Side-chain swaps in a minibinder for a bacterial BFN domain-containing protein

Target, a BFN domain-containing protein or one domain of it: MRILGLIFDPNLNTTVVVLLDPERERVLPIWIGPMEGNAIAIGMEKVATPRPMTHDLMKNFLEQFHVTVSKVVVTDLTDDTFYASVYLGVDGKELALDARPSDAIALAVRMEAPIYCAERVMEAAAELGLLKQRSDFSESEDMKRWLENLNPDDFGKYKM

Starting binder, 70 residues: SEREEKRRLIREKIRLLRERLREDPDPRRSEAEFIAFLAVLMAGRFSAEELRQFKASLESGEARFIPYDQ

The predicted pose of the binder on its target:
Amino acid sequence: MRILGLIFDPNLNTTVVVLLDPERERVLPIWIGPMEGNAIAIGMEKVATPRPMTHDLMKNFLEQFHVTVSKVVVTDLTDDTFYASVYLGVDGKELALDARPSDAIALAVRMEAPIYCAERVMEAAAELGLLKQRSDFSESEDMKRWLENLNPDDFGKYKM
Amino acid sequence: SEREEKRRLIREKIRLLRERLREDPDPRRSEAEFIAFLAVLMAGRFSAEELRQFKASLESGEARFIPYDQ
């Protein structure tokens, strides 16, 4: 998986990290909190901040103790909640730590670690209608037919 | 008809996103922004009211996309 980017909407107080699977051209949006999104954005753009950010401090701790981040994995999707693990390398041993996806991604960006997503998460996301193919957004005939039949009221998460 | 009005609303949303893509000097960023906004719109996580607000935020430019180029 690669980070395609972040979406911020201040009017909805909504932040979405969008992941891309380049091999199968699958697109996965993950809703996160706005502060968590800011932490990822700062790491992505390498913005110098006037105050130390928590994830920068975490990077410094890992580096001081010669700990690597070998990968982060989005491991589970249960009850509309995504779960992740941060994989650490210490003296040739590997440790996995449970983490929120937002924190795992924020650290992965800073440590330049690869981001993976378990196939069971991709399958669960597909069942929920979250997972899209990149080709679904081309000007293909299938995309045009889909847009023509789209009902904005059918996209509601909750009954209105 | 109600179906034709829904089609007009959807085509308008897509037209606005495409106009933003054409105005962006980096084509890779413009495509990424288009894909990201559409993925969010089509994910079914917004209520009808939230979709209306998100559409307004896209039209006003208040909804922002920050690409990651790595």

The site combined a largely nonpolar patch on the target's strands (Leu4, Ile7, Val16, Val18, Val27, Trp31), a loop bearing Asp9, Asn11 and Leu12, and a helical region including Phe137, Met143 and Leu147. The binder laid its second helix across the patch, with its first and third helices on either side, and its short strand paired with the target's backbone. All structures and outcomes here were computer predictions, with binding judged from the modelled interface and never measured.

Round 1. Asp24→Met, in a loop, and Ser30→Ala, in the second helix, replaced polar residues that had no lasting contact with the target. Predicted affinity rose. The binder shifted, bringing Met24 against the target's Pro152 and Asp153, and Ala30 against its Phe155, while binder Ile35 and Leu38 left Phe137. New nonpolar contact may have outweighed the losses. Both swaps entered the working design.

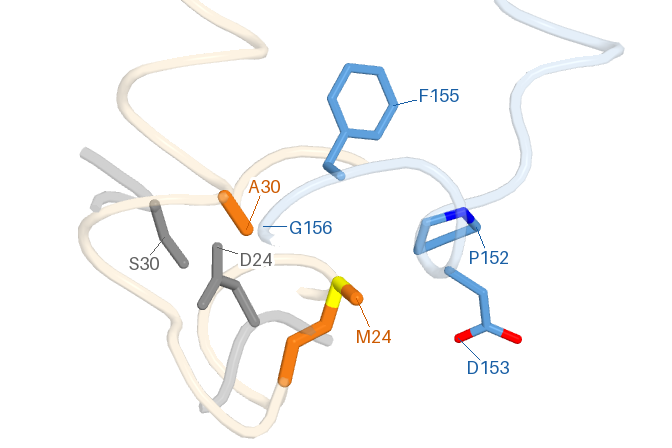
Asp24→Met and Ser30→Ala near target Pro152, Asp153 and Phe155, with old side chains gray, new ones orange and target residues blue. Dashes in these pictures mark polar contacts in a single prediction; the discussion ignores those that don't recur across predictions.

Round 2. Lys13→Ile changed a first-helix residue lying against the target's Leu147 and Glu148, and Gln53→Leu a third-helix residue touching its Leu12. The result was a better predicted binder. Ile13 made no steady contact, while Leu53 offered Leu12 a nonpolar partner. The pose moved again, forming salt bridges from binder Arg18 to target Glu139 and from binder Glu31 to target Arg134. Either the leucine pairing or the repositioning could have helped, and both swaps were carried forward.

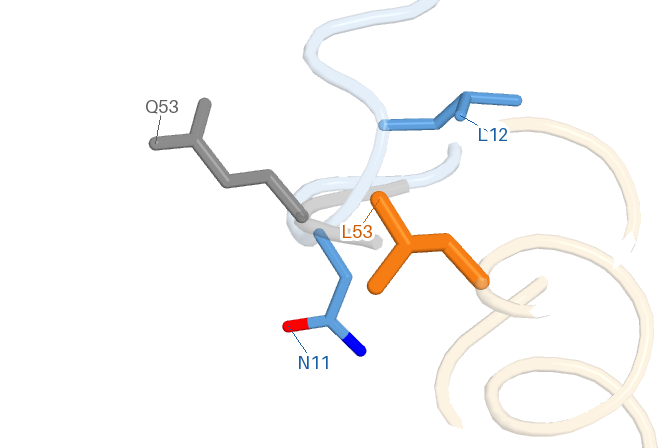
Gln53→Leu beside the target's Asn11 and Leu12.

Round 3. Ala36→Lys altered a second-helix residue resting on the target's Ile7 and Val18. It came with Arg64→Val in the strand, where the backbone hydrogen-bonded to target Phe8. Predicted affinity fell sharply, and the model could not place the binder reliably. A long, charged lysine probably suited alanine's nonpolar niche badly, though the valine may have contributed. The pair was discarded.

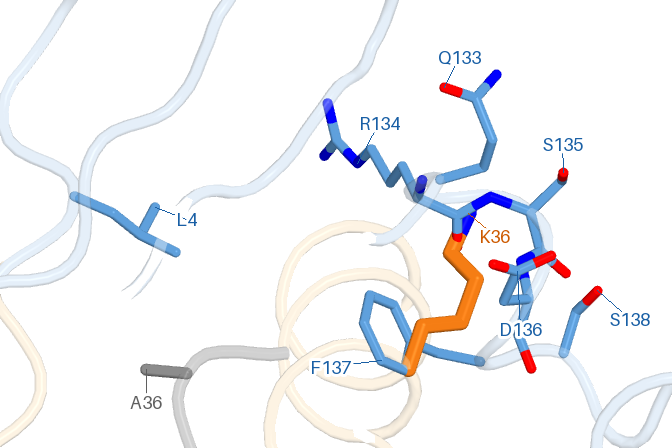
Ala36→Lys overlaid on the earlier pose, with target Leu4, Arg134 and Phe137.

Round 4. Lys6→Phe replaced a first-helix contact with the target's Pro152, and Phe65→Leu replaced a strand residue covering its Leu4 and Gly5. This variant was a much poorer predicted binder and was dropped. Phe6 reached target Leu150 and Phe155, while Leu65 touched Gly5 and Ile7 but left Leu4. Glycine exposes a flat stretch of backbone, which a phenyl ring may have covered better than a branched side chain.

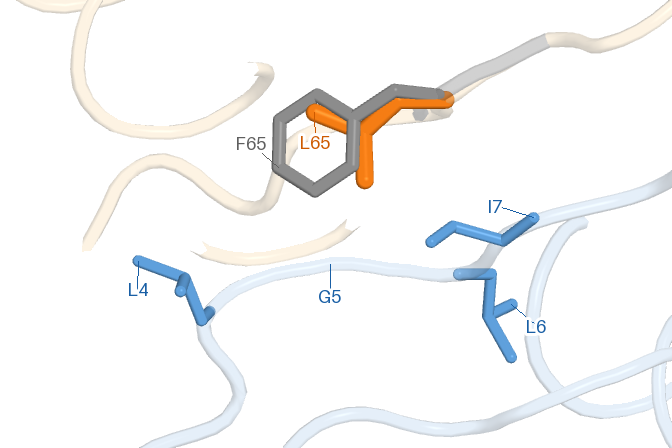
Phe65→Leu beside the target's strand from Leu4 to Ile7.

Round 5. Arg7→Glu reversed the charge of a first-helix residue that lay along the target's Leu147 and Glu148 and hydrogen-bonded to the latter's backbone. Phe46→Leu shrank a loop residue touching target Leu12. Predicted affinity fell, so neither was kept. Both new side chains only grazed the target, and the salt bridge from binder Arg18 disappeared. Glutamate cannot donate arginine's hydrogen bond, and leucine probably lacked the ring's reach.

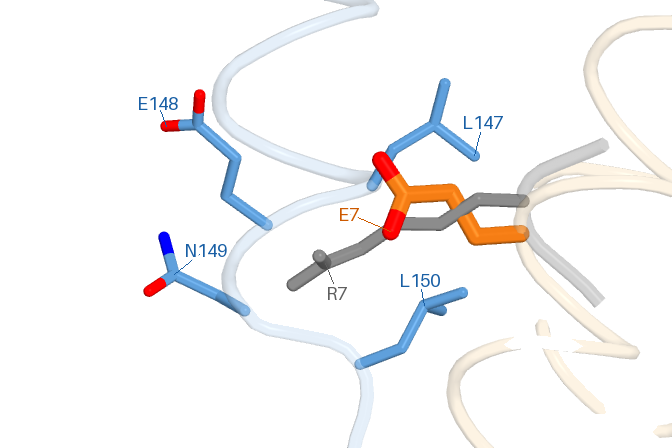
Arg7→Glu near the target's Leu147, Glu148 and Leu150.

Round 6. Ile35→Leu reshaped a second-helix residue nestled among the target's Leu4, Val27, Arg134 and Phe137. Tyr68→Phe removed the hydroxyl from a loop residue lying on its Ile3 and Met44. The pair made a poorer predicted binder and was set aside. Phe68 preserved tyrosine's contacts, but Leu35 lost Leu4 and Val27, suggesting that isoleucine's branching fitted this space better.

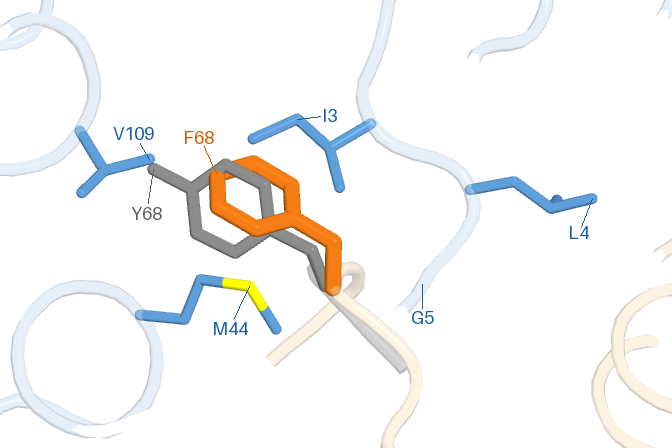
Tyr68→Phe with the target's Ile3, Leu4, Met44 and Val109.

Round 7. Lys6→Gln and Phe46→Lys revisited the binder residues touching the target's Pro152 and Leu12, respectively. Predicted affinity dropped, and the working design stood. Neither replacement held a contact, and nearby binder residues Ala43 and Arg45 lost their links to target Leu130 and Leu128. As in round 5, giving up the ring at position 46 loosened the contact with Leu12, a plausible part of the cost.

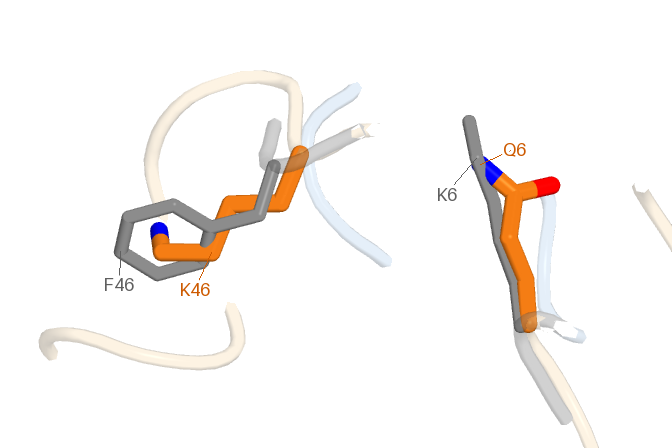
Lys6→Gln and Phe46→Lys, with no target residue near enough to be drawn.

Round 8. Phe37→Arg and Ala39→Glu put charges into the second helix, where the old residues met the target's Ile7 and Phe137, respectively. A steep fall in predicted affinity followed, with no dependable binding pose, and both were rejected. Charged groups are costly to withdraw from water, and these nonpolar partners probably offered little in return.

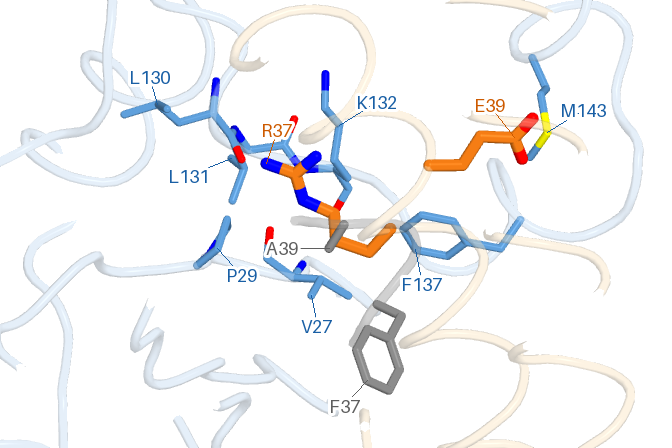
Phe37→Arg and Ala39→Glu overlaid on the earlier pose, with target Val27, Lys132, Phe137 and Met143.

Round 9. Ile35→Tyr and Phe65→Trp enlarged two residues that shared the target's Leu4, the first also touching Val27, Arg134 and Phe137, and the second Gly5. The variant was a far poorer predicted binder and went no further. Tyr35 hydrogen-bonded to the backbone of Arg134 but, like Leu35 earlier, lost Leu4 and Val27. Trp65 spread onto target Ile7 and Val18, while binder Ala36 lost Ile7. The larger rings may have disturbed the central fit despite their added contacts.

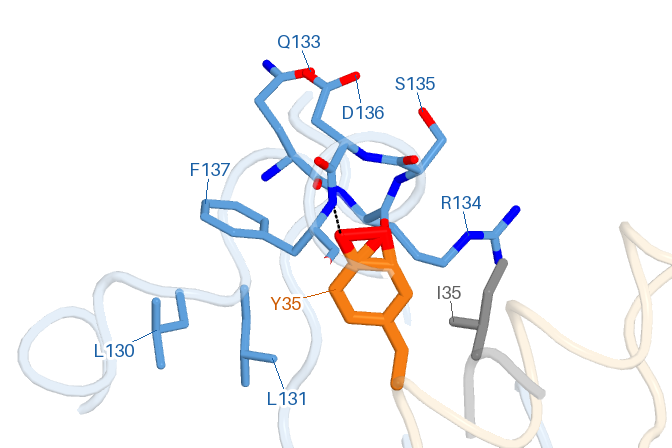
Ile35→Tyr near the target's Leu131, Arg134 and Phe137.

Round 10. Ile14→Phe enlarged a first-helix residue that only brushed the target's Met143. Ile66→Val shortened a strand residue touching its Phe8, Met44 and Glu45 and bonded through the backbone to Leu6. Predicted affinity was essentially unchanged. Phe14 settled against Met143 and Leu147, while Val66 kept the backbone bond but lost Met44. A gain and a loss may have cancelled, or both may have been minor. The working design stayed as it was.

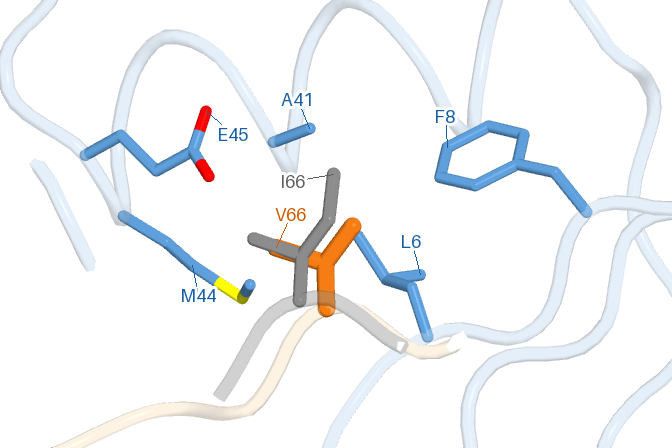
Ile66→Val with the target's Leu6, Phe8, Met44 and Glu45.

Round 11. Ala32→Met lengthened a second-helix residue facing the target's Leu4, and Ala63→Gly trimmed a loop residue touching its Asp9. Predicted affinity plunged, no trustworthy pose emerged, and the swaps were abandoned. Methionine may have crowded Leu4, or glycine may have slackened the loop leading into the binder's strand.

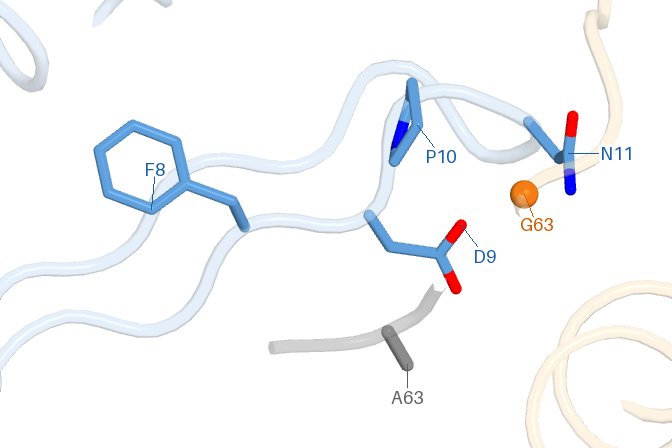
Ala63→Gly overlaid on the earlier pose, beside target Phe8 to Asn11.

Round 12. Arg18→Phe replaced the first-helix residue salt-bridged to the target's Glu139, and Ala36→Leu added bulk over its Ile7 and Val18. This gave a much poorer predicted binder, which was not kept. Phe18 touched target Lys144 instead, and Leu36 extended to Leu4 and Gly5. The pose shifted, separating binder Ile35 from Leu4 and binder Ala43 from Trp31. Together with round 3, this suggested little room at position 36, although the lost salt bridge could also have mattered.

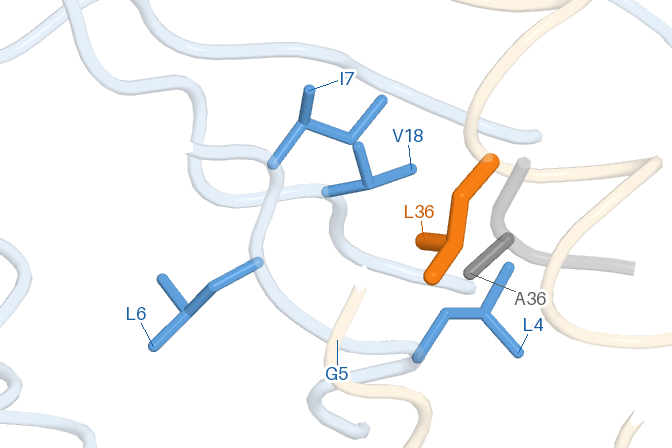
Ala36→Leu with the target's Leu4, Gly5, Ile7 and Val18.

Round 13. Leu38→Ala cut back a second-helix residue touching the target's Phe137 and Met143. Pro67→Asp changed a strand residue in faint contact with its Leu4, Gly5 and Met44. Predicted affinity fell heavily, leaving the binder's placement uncertain, and neither swap was retained. Alanine may have left a hydrophobic gap, while aspartate removed proline's rigidity and brought charge near a nonpolar surface.

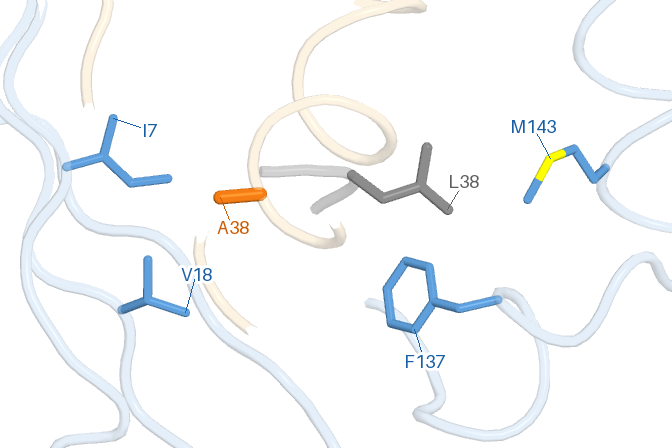
Leu38→Ala overlaid on the earlier pose, with target Ile7, Val18, Phe137 and Met143.

Round 14. Arg7→Gly removed the side chain lying along the target's Leu147 and Glu148, and Phe37→Leu reduced the one on its Ile7. The variant was a poorer predicted binder and was passed over. Leu37 still touched Ile7, but Gly7 had no stable contact, and the salt bridge from binder Arg18 was lost, as in round 5. Arginine may have helped anchor the first helix, which glycine would also tend to destabilize.

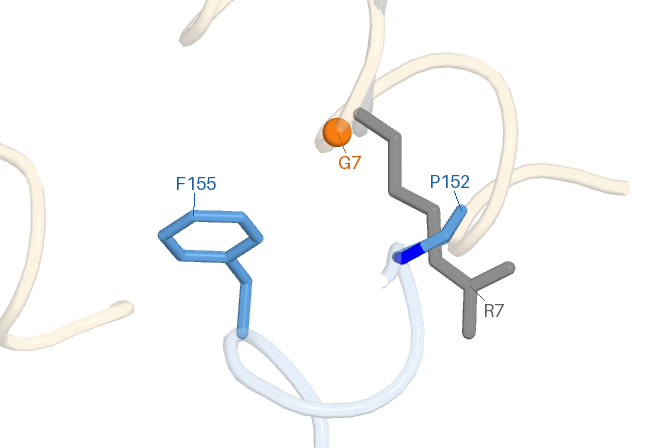
Arg7→Gly, with the target's Pro152 and Phe155.

Round 15. Leu53→Phe placed a ring at the third-helix position facing the target's Leu12. Gln70→Ala shortened the terminal residue, which touched its Arg2 and hydrogen-bonded to the backbone of Ile3. Predicted affinity declined, and both swaps were left out. Phe53 found no partner beyond Leu12, while Ala70 lost hold of the target. That lost anchor was a likely cost, along with the broken polar links of binder Arg18 and Arg45.

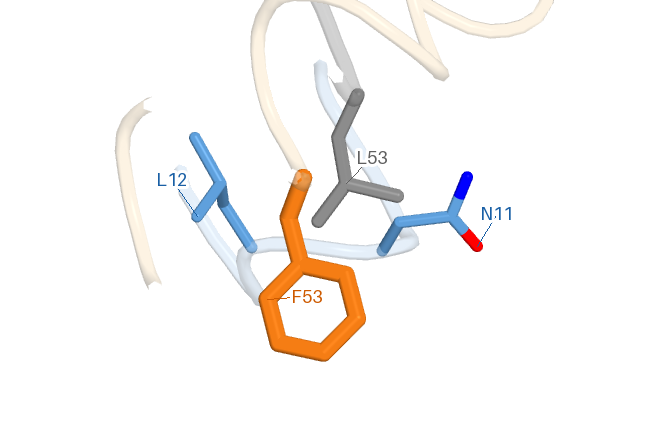
Leu53→Phe beside the target's Asn11 and Leu12.

Round 16. Ala63→Asn changed the loop residue against the target's Asp9, and Tyr68→Ile the one lying on its Ile3 and Met44 and backbone-bonded to Leu4. The result was a far poorer predicted binder, also rejected. Both replacements kept the same partners, so their own contacts did not explain the fall. Elsewhere, binder Phe65 left Leu4, and Arg18 and Arg45 again lost their polar links.

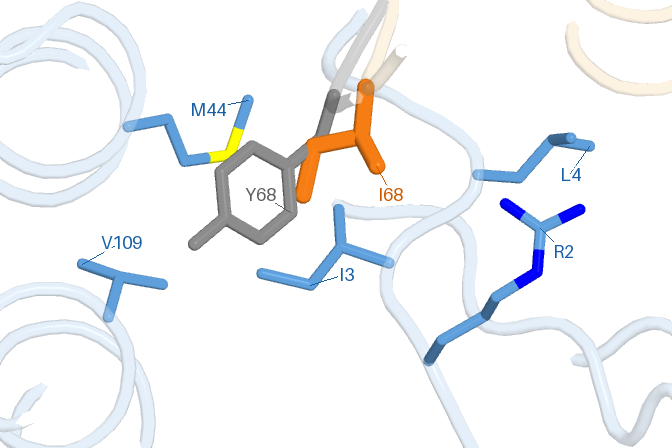
Tyr68→Ile with the target's Ile3, Leu4, Met44 and Val109.

The best design overall came from round 2 and carried Asp24→Met, Ser30→Ala, Lys13→Ile and Gln53→Leu. It was a far better predicted binder than the start, with a confidently modelled interface. Of its new residues, only Leu53 held a steady target contact in that model, so the others may have acted indirectly.

Final binder: SEREEKRRLIREIIRLLRERLREMPDPRRAEAEFIAFLAVLMAGRFSAEELRLFKASLESGEARFIPYDQ

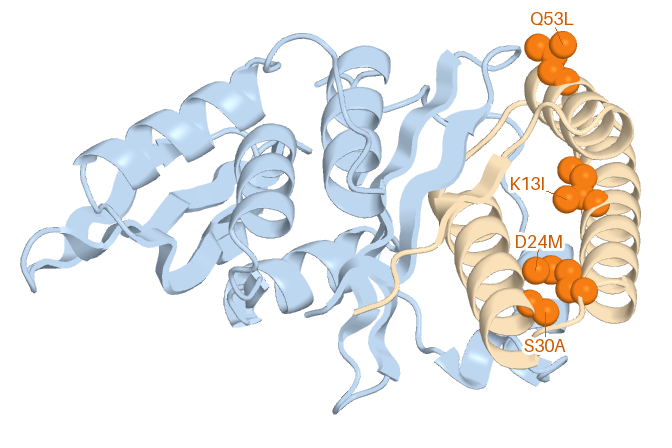
The final complex, with the target pale blue, the binder pale orange and side chains that differ from the start as orange spheres.

Because every round paired two swaps, lessons about single positions remained inferences. The predictions favored a closely fitted, nonpolar second helix: small alanines at binder positions 32, 36 and 39, isoleucine at 35, and hydrophobic Phe37, Leu38 and Val40 against the target's strand patch and Phe137. They also favored binder Phe46 and Leu53 around target Leu12, and a strand paired with the target's backbone, with binder Phe65 over Leu4 and Gly5 and Tyr68 against Ile3 and Met44. At the rim, they favored long polar side chains, with binder Arg7 and Gln70 bonding to the target's backbone and Arg18 pairing with its Glu139. They disfavored charge in the nonpolar center, extra bulk at the alanine positions, and trimming side chains that already reached the target.